The target is tRNA-dihydrouridine synthase B from Bacteroidota, possibly a single domain of it.

Target sequence: MVGRASFGTPWIFREIKHYLETGEELPKEPFSWYLDVLKQQINQSVNRLDERRGILHSRRHLAATPLFKGIPDFKSTRIAMLRANTMDELFEIMDGIEEKFGLR

Starting antibody Fv, with heavy chain (HC) and light chain (LC) each numbered sequentially: VH: QVQLVESGGGLVQPGGSLRLSCAASGFTLSLYNMSWVRQAPGKGLEWVSAISFYRGNTYYADSVKGRFTISRDNSKNTLYLQMNSLRAEDTAVYYCARVYRLEKGILYFAVWGQGTLVTVSS VL: QSALTQPASVSGSPGQSITISCTGTSSDIGGGYAVSWYQQHPGKAPKLMIYGDSKRASGVSNRFSGSKSGNTASLTISGLQAGDEADYYCSSEKDDNLTAVFGTGTKVEIK

Predicted starting complex, target first:
Amino acid sequence: MVGRASFGTPWIFREIKHYLETGEELPKEPFSWYLDVLKQQINQSVNRLDERRGILHSRRHLAATPLFKGIPDFKSTRIAMLRANTMDELFEIMDGIEEKFGLR
Amino acid sequence: QVQLVESGGGLVQPGGSLRLSCAASGFTLSLYNMSWVRQAPGKGLEWVSAISFYRGNTYYADSVKGRFTISRDNSKNTLYLQMNSLRAEDTAVYYCARVYRLEKGILYFAVWGQGTLVTVSS
Amino acid sequence: QSALTQPASVSGSPGQSITISCTGTSSDIGGGYAVSWYQQHPGKAPKLMIYGDSKRASGVSNRFSGSKSGNTASLTISGLQAGDEADYYCSSEKDDNLTAVFGTGTKVEIK
């Protein structure tokens, strides 16, 4: 069962599947790769529902994700993402994170 | 590593057509706004076209509107520029770029490809 | 679609400071749209130096600074070095539709 434990870590299913199929762990990916996976999840929710409901449903994943853990001075950016109401607003914030915080 | 690689440039006669490709790696292209920017030999940068990620809306410079079409193929993680009715003034290096937009009014290009040369000549 | 206006060239001595201007209209810079600056060495793709009028891109030296007043943006390069010799372009959003405009370009020469 991967219910609540998979919130904010959508890549975990790919990692589990790869390990079950090959017996090998996947190499770690750059920050931008994991951010893209979260964006795919959000996009899928918006396409399945609509923009408003898809973004609201995605907030639980954004709140739970460990991806941003340990980034100094991240609080205001986290709040901005959780308050975003449109795909453009949300993705513009997310796209700026790597550059804003000097992540590699 | 995030990377963009253009291809499909070459020599073409006036009135001809050419399709440029921009292969993206390290990110999911369909989740980002994307653009084409060109540079004629010895000249400056000129914005050509953009496609929005969410609804796929397309935008064009007046100089290419009606002749060029921006598109993408999500299964190939590739951006395209279909160029029809080519003219000598379309001769340029064509770059694809990932569009960044922090907020309304703040638009910039932080990730660029290496460019592909299109020469329109008899 | 008009280009943003830049001087054709600016020159300076090693260690000096230079400023490149970028002037637009009410439909771009003057409409409140932020300016970005790009450095381009011969045969290379442009590299982002400044965005949001004054924010340095990751890994860009603090010798590069940007500012804006009215319809005019400025890029200042202090402590000129040989590696700064390149073409520089400003850019701004035009309208709210992912449409951009570039400046005419400025060649920076080191004497």
């Amino acid at each position: 069962m991967v219910g609540r434990a998979s919130f904010g870590t959508p890549w975990i299913f790919r990692e589990i599947k790869h390990y079950l199929e090959t017996g090998e762990e996947l190499p770690k990916e750059p920050f931008s790769w994991y951010l893209d996976v979260l964006k795919q999840q959000i996009n899928q929710s918006v396409n399945r529902l609509d923009e408003r409901r898809g973004i609201l449903h995605s907030r639980r994943h954004l709140a739970a994700t460990p991806l941003f853990k340990g980034i100094p001075d991240f609080k205001s950016t986290r709040i901005a993402m959780l308050r975003a109401n449109t795909m453009d607003e949300l993705f513009e914030i997310m796209d700026g994170i790597e550059e804003k915080f000097g992540l590699r | 590593q995030v990377q963009l690689v253009e291809s499909g440039g070459g020599l073409v006669q006036p009135g001809g057509s050419l399709r440029l490709s921009c292969a993206a790696s390290g990110f999911t292209l369909s989740l980002y706004n994307m653009s084409w920017v060109r540079q004629a030999p010895g000249k400056g940068l000129e914005w050509v076209s953009a496609i929005s990620f969410y609804r796929g809306n397309t935008y064009y410079a007046d100089s290419v509107k009606g002749r060029f079409t921006i598109s993408r193929d999500n299964s190939k993680n590739t951006l395209y520029l279909q160029m029809n009715s080519l003219r000598a003034e379309d001769t340029a290096v064509y770059y694809c770029a990932r569009v960044y937009r922090l907020e309304k009014g703040i638009l910039y290009f932080a990730v660029w490809g290496q460019g592909t040369l299109v020469t329109v000549s008899s | 679609q008009s280009a943003l206006t830049q001087p054709a060239s600016v020159s300076g001595s090693p260690g000096q400071s230079i400023t490149i201007s970028c002037t637009g209209t009410s439909s771009d810079i003057g409409g409140g749209y932020a300016v970005s600056w790009y450095q381009q060495h011969p045969g290379k793709a442009p590299k982002l130096m400044i965005y949001g009028d004054s924010k340095r891109a990751s890994g860009v030296s603090n010798r590069f600074s940007g500012s804006k007043s009215g319809n005019t943006a400025s890029l200042t390069i202090s402590g000129l070095q040989a590696g700064d010799e390149a073409d520089y372009y400003c850019s701004s959003e035009k309208d709210d539709n992912l449409t951009a405009v570039f400046g005419t370009g400025t060649k920076v020469e080191i004497k």

All structures and binding outcomes here are predictions from modeled interfaces, not measurements.

## Design 1: LC 58

The starting Fv is the first parent. The mutation is S to D at LC position 58, in CDR-L2, where the serine backbone hydrogen-bonds to target E99. Predicted binding is worse than the parent's, and the mutation is dropped. The variant has no reliable pose, but a carboxylate next to E99 would be expected to repel it.

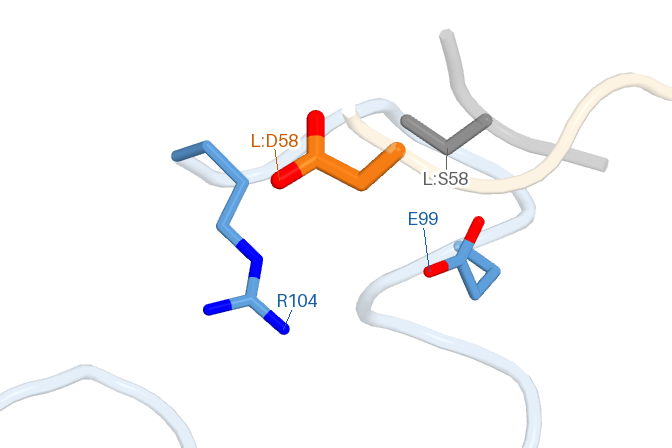
S to D at LC position 58 beside target E99 and R104, with the old side chain gray, the new one orange and target residues blue. The close-ups each come from a single predicted structure, whose polar contacts are dashed; the text goes by what most predictions agree on, which may be fewer bonds.

## Design 2: HC 27

HC position 27, in CDR-H1, goes from F to N. The phenylalanine only grazes target D36. The variant is predicted to bind about as well, so the parent stays. Asparagine is equally peripheral, and neighboring HC T28 loses its backbone hydrogen bond to D36 at little apparent cost.

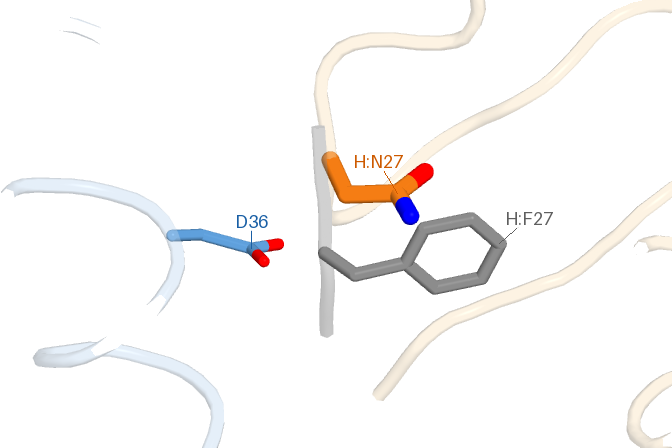
F to N at HC position 27, with target D36.

## Design 3: HC 28 and 32

Two CDR-H1 mutations come together: T to K at HC position 28 and Y to N at position 32. T28 hydrogen-bonds to target D36 and Q40, while Y32 hydrogen-bonds to D36 and lies against D36, K39 and D95. With these made, the Fv is expected to bind worse, and neither is kept. No dependable pose emerges. Losing the tyrosine ring is a plausible cause, though the lysine may contribute.

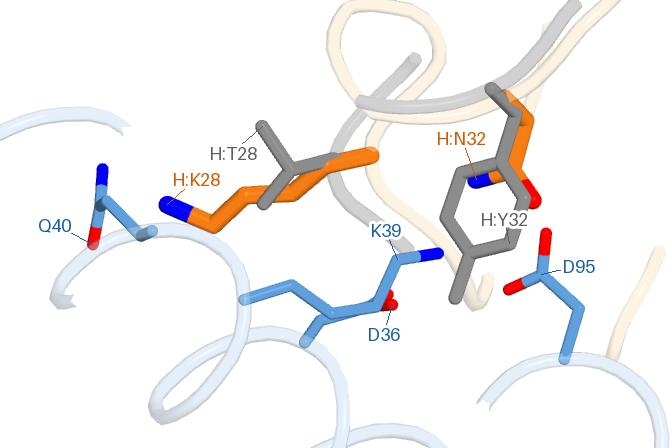
T to K at HC position 28 and Y to N at position 32, with target D36, K39, Q40 and D95.

## Design 4: LC 57

The mutation is A to V at LC position 57, a CDR-L2 residue in marginal contact with target E99. With valine in place, predicted binding rises, and this design becomes the parent. Valine itself hardly reaches E99, but LC S58 gains a hydrogen bond to it, while HC Y32 stops packing against target K39 and D95. The branched side chain may help indirectly by positioning its neighbor.

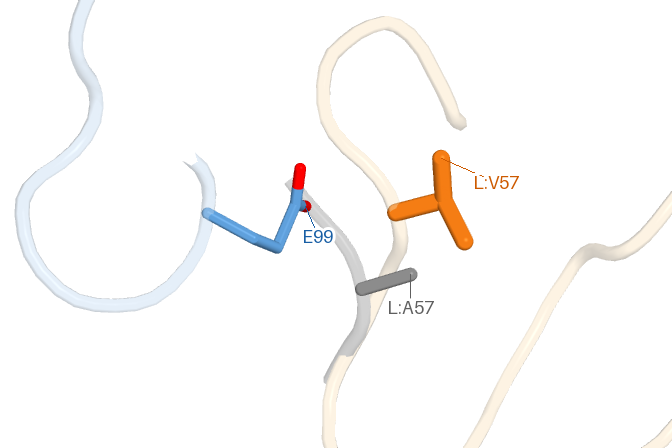
A to V at LC position 57, with target E99.

## Design 5: HC 99

HC position 99, in CDR-H3, goes from V to H. The valine has no consistent contact with the target. In silico, affinity declines relative to the parent, which is retained. Histidine makes no lasting contact either, so the contacts do not explain the loss.

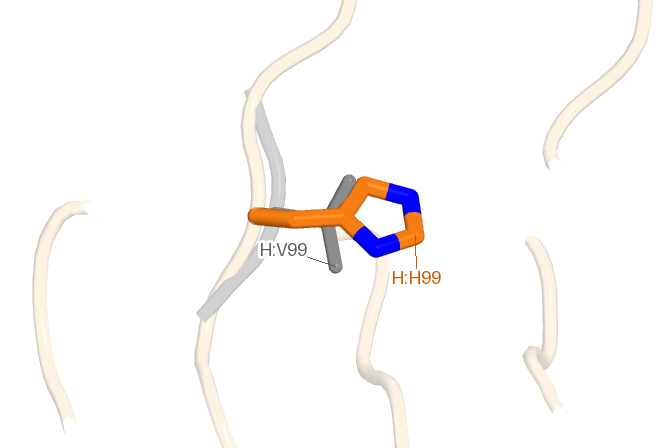
V to H at HC position 99, with no target residue close enough to draw.

## Design 6: LC 56 and 57

This design combines R to I at LC position 56 with V back to A at position 57. Both old residues just brush target E99. Computed binding is worse than the parent's, so both mutations are discarded. The new residues remain marginal, HC Y32 regains its packing on target D95, and LC S58 loses the hydrogen bond that arrived with valine. The reversion could account for this, but removing a positive charge near E99 may also matter.

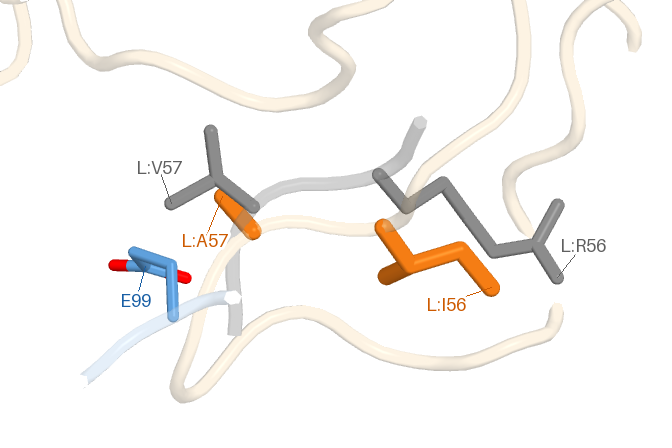
R to I at LC position 56 and V to A at position 57, with target E99.

## Design 7: HC 53

The mutation is F to Y at HC position 53, in CDR-H2, where the ring rests against target M87, D88 and F91. The variant is predicted to bind far worse, and the parent stands. It yields no trustworthy pose. The added hydroxyl may have no room with the Fv seated as it is in this parent.

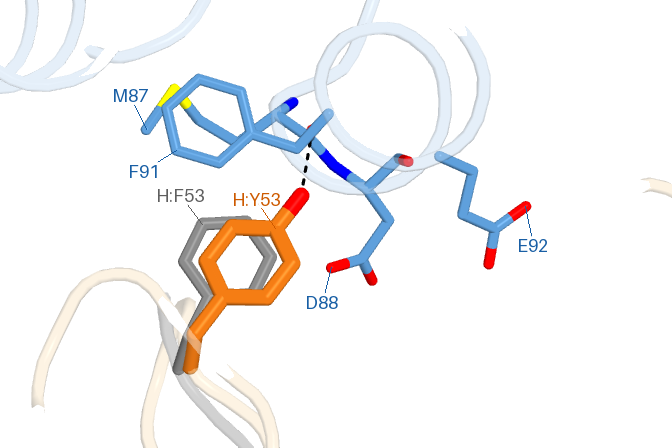
F to Y at HC position 53, with target M87, D88, F91 and E92.

## Design 8: HC 102 and 104

In CDR-H3, HC position 102 goes from L to Y and position 104 from K to P. L102 packs against target D95 and G96, and K104 has no stable contact. If both are made, expected binding is far worse, so neither carries forward. The complex cannot be modeled with confidence. Tyrosine may be too bulky, or proline may distort the loop.

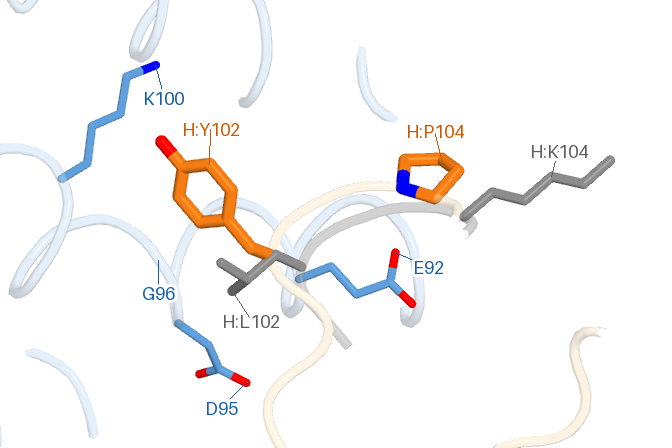
L to Y at HC position 102 and K to P at position 104, with target E92, D95, G96 and K100.

## Design 9: HC 53 and 103, LC 57

The mutations are F to Y at HC position 53, E to S at HC position 103 and V to A at LC position 57. F53 lies against target M87, D88 and F91, while E103 grazes target E92 and V57 grazes E99. With all three in place, predicted binding rises, making this the parent.

The pose shifts. HC Y53 packs against target E51, M87 and D88, hydrogen-bonding to E51 and to the backbone of the other two. HC S103 hydrogen-bonds to target E89 through backbone and side chain, and LC A57 has no steady contact. HC Y32 gains hydrogen bonds to target K39 and D95 and packing on F91. In exchange, HC T28 and L31 lose hydrogen bonds to target Q40 and K39, respectively, and HC Y54 leaves M87.

Since Y53 alone fares badly in design 7, its effect depends on context. Removing the charge of HC E103 may let CDR-H3 settle on the acidic helix in a pose that suits tyrosine, but no variant tests that separately.

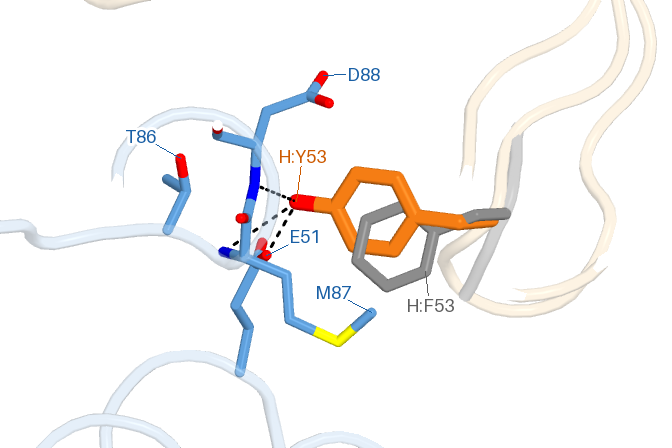
F to Y at HC position 53, with the old binder overlaid on the new pose and target E51, T86, M87 and D88 drawn.

## Design 10: HC 99, LC 93

V to H at HC position 99 is paired with E to Q at LC position 93, in CDR-L3. V99 now skims target D88, and E93 has no regular contact. Modeled affinity improves over the parent, and both mutations carry forward. Neither new residue adds a contact, but HC Y100 now packs against D88. Shedding a negative charge may help opposite this acidic surface. Histidine alone is unfavorable in the earlier pose, so the credit cannot be assigned.

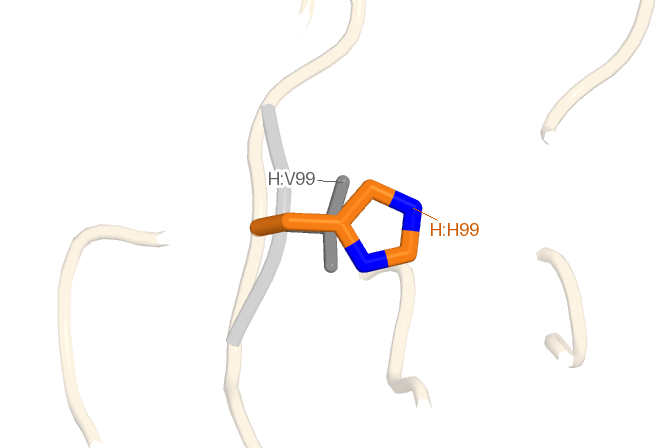
V to H at HC position 99, shown without target residues because none is near enough.

## Design 11: HC 100

The mutation is Y to K at HC position 100. This CDR-H3 tyrosine packs against target D88 and E92 and hydrogen-bonds to D95. Predicted binding is far worse than the parent's, and the tyrosine stays. Lysine still touches D88 and forms a salt bridge with E92, but the bond to D95 goes. HC Y32 also loses its packing on D95, HC R98 its salt bridge to D95, and LC S58 its hydrogen bond to E99. A matching charge apparently cannot replace a ring that supports the surrounding contacts.

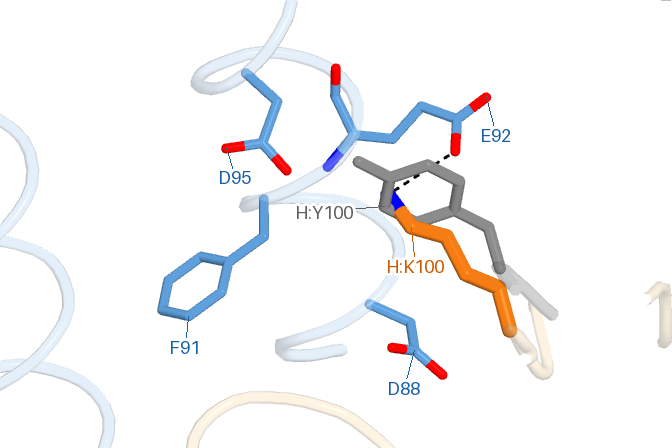
Y to K at HC position 100, with target D88, F91, E92 and D95.

## Design 12: HC 102 and 108

This design has L to Y at HC position 102 and Y to M at position 108, both in CDR-H3. L102 now lies against target D88, E89 and E92, and Y108 hydrogen-bonds to E92. The variant is computed to bind far worse and is set aside. Its pose is unresolved. Methionine lacks the hydroxyl that bonds to E92, and tyrosine at 102 may crowd the helix, so either could be responsible.

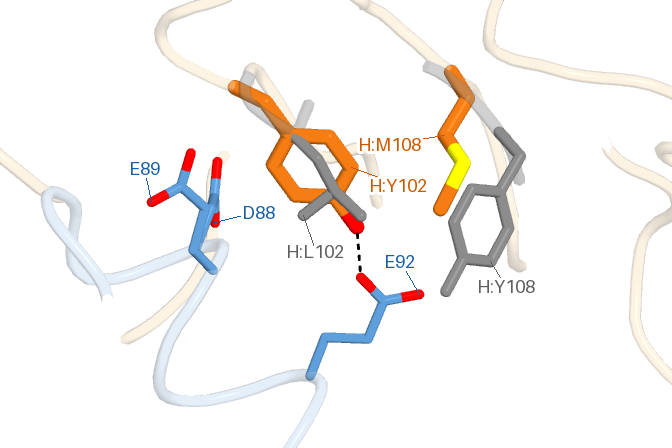
L to Y at HC position 102 and Y to M at position 108, with target D88, E89 and E92.

## Design 13: HC 32

HC position 32 goes from Y to G. The tyrosine hydrogen-bonds to target K39 and D95 and packs against F91 and D95. If glycine replaces it, the Fv is expected to bind far worse, so the parent is unchanged. As with asparagine in design 3, no credible pose results, suggesting that a large side chain is needed to bridge these target helices.

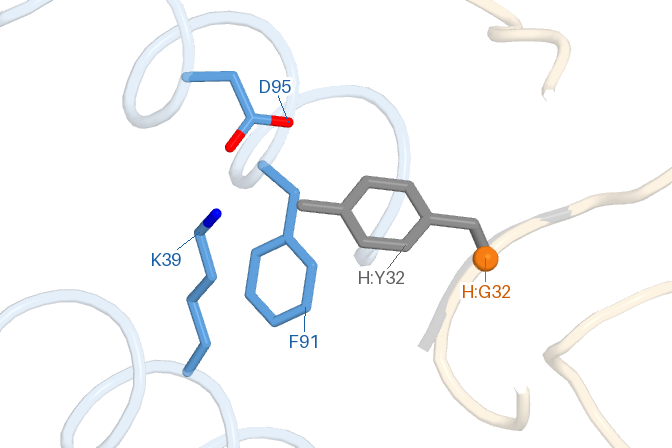
Y to G at HC position 32, overlaid on the parent's pose, with target K39, F91 and D95.

## Design 14: HC 53, 54 and 102

The HC mutations are Y to H at position 53, Y to F at position 54 and L to V at position 102. Y53 packs against target E51, M87 and D88, bonding to E51 and the D88 backbone. Y54 touches target V46 and D50, and L102 touches D88, E89 and E92. With these in place, predicted binding falls sharply, and none is kept.

H53 packs on M87 and hydrogen-bonds to D88 but loses E51, and F54 keeps only V46. V102 leaves D88 and gains a backbone hydrogen bond to target T86. HC Y100 also leaves D88, while HC R55 and S103 lose hydrogen bonds to the target L49 backbone and E89, respectively. A looser hold on the loop around target D50 is a likely factor, though no mutation is isolated.

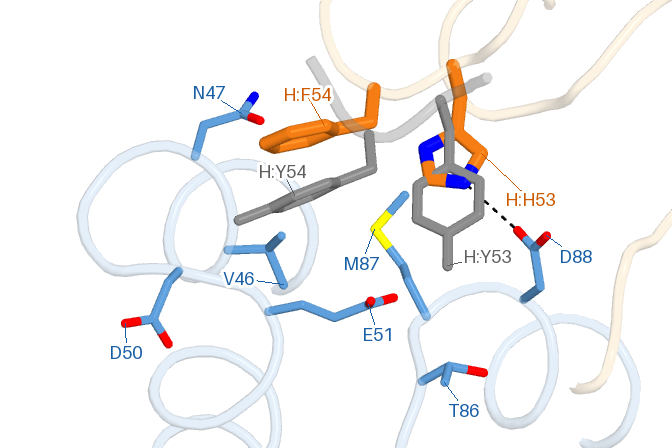
Y to H at HC position 53 and Y to F at position 54, with target V46, N47, D50, E51, T86, M87 and D88.

## Design 15: HC 31

The mutation is L to Y at HC position 31, in CDR-H1, where leucine sits against target K39, Q40, N43 and F91. In silico, affinity improves, and this design takes over as parent. Tyrosine touches the same residues, and its broader ring probably covers them more fully. The gain comes despite HC L102 leaving target D88 and HC S103 losing its side-chain hydrogen bond to E89.

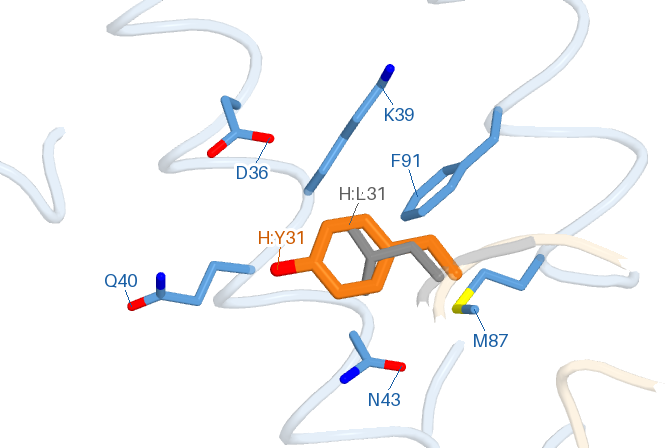
L to Y at HC position 31, with target D36, K39, Q40, N43, M87 and F91.

## Design 16: HC 100

HC position 100 goes from Y to G. The tyrosine still lies against target D88 and E92 and bonds to D95. Modeled binding is far worse than the parent's, and the mutation is dropped. The variant finds no convincing pose. Together with design 11, this suggests that the ring and its hydroxyl anchor CDR-H3.

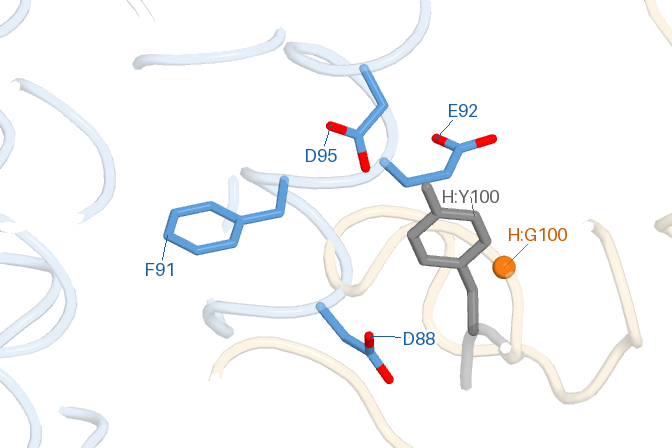
Y to G at HC position 100, overlaid on the parent's pose, with target D88, F91, E92 and D95.

## Design 17: HC 101

The mutation is R to K at HC position 101, a CDR-H3 residue whose backbone hydrogen-bonds to target D88. The variant is predicted to bind about as well, so the parent keeps its arginine. Lysine preserves both the backbone bond and the charge, which probably explains the tolerance.

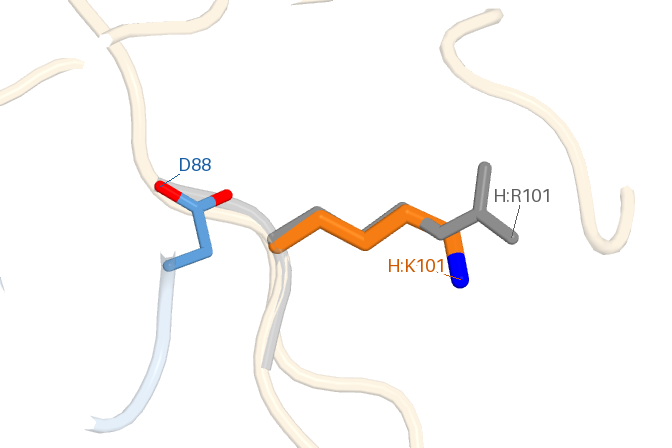
R to K at HC position 101, with target D88.

## Design 18: HC 33

HC position 33, in CDR-H1, goes from N to R. The asparagine hydrogen-bonds to target D88. If arginine is introduced, expected binding is far worse, and the parent stays. No reliable pose is obtained. Arginine complements the charge of D88 but is probably too long for the space.

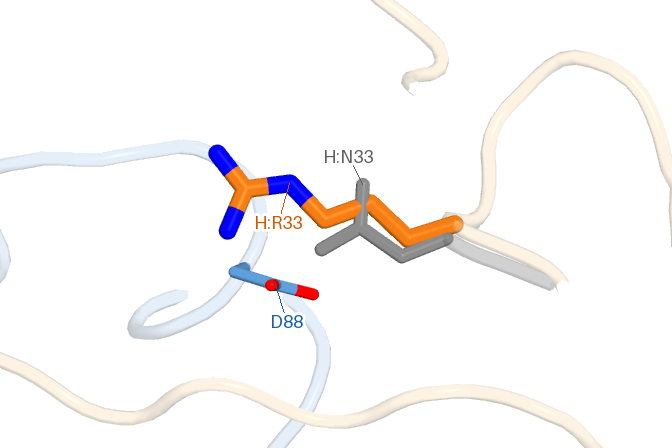
N to R at HC position 33, overlaid on the parent's pose, with target D88.

## The resulting Fv

Design 15 is the best overall, with a confidently modeled interface and far better predicted binding than the start. It carries HC Y31, Y53, H99 and S103, plus LC Q93.

Final sequence: VH: QVQLVESGGGLVQPGGSLRLSCAASGFTLSYYNMSWVRQAPGKGLEWVSAISYYRGNTYYADSVKGRFTISRDNSKNTLYLQMNSLRAEDTAVYYCARHYRLSKGILYFAVWGQGTLVTVSS VL: QSALTQPASVSGSPGQSITISCTGTSSDIGGGYAVSWYQQHPGKAPKLMIYGDSKRASGVSNRFSGSKSGNTASLTISGLQAGDEADYYCSSQKDDNLTAVFGTGTKVEIK

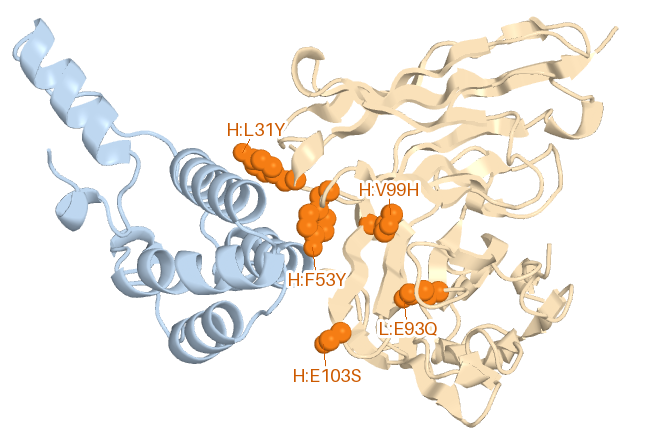
The whole final complex, with the target pale blue, the binder pale orange and side chains that differ from the start as orange spheres.

## What the target wants

The predictions favor tyrosines against this largely acidic, helical surface, where their rings can pack and their hydroxyls can bond to carboxylates. HC Y100 covers target D88 and E92 and bonds to D95, HC Y32 links K39 to F91 and D95, and HC Y31 covers K39, Q40, N43 and F91. HC Y53 and Y54 hold the patch around target V46, E51 and M87, although Y53 is favored only alongside its companion mutations.

Polar contacts complete the modeled interface. HC N33 and the HC R101 backbone meet target D88, the HC S103 backbone meets E89, HC Y108 meets E92, HC R98 pairs with D95, and LC S58 meets E99. HC L102 packs against E89 and E92. HC 101 accepts lysine, and HC 27 tolerates asparagine in the starting pose.

The predictions disfavor small residues at HC 32 and 100 and aspartate at LC 58. Both designs with tyrosine at HC 102 fare badly, though each has another mutation. Both designs that remove a binder glutamate improve, again with other mutations present. Adding positive charge is not enough: lysine at HC 100 and arginine at HC 33 both sharply weaken predicted binding, so fit appears to matter more than a matching charge.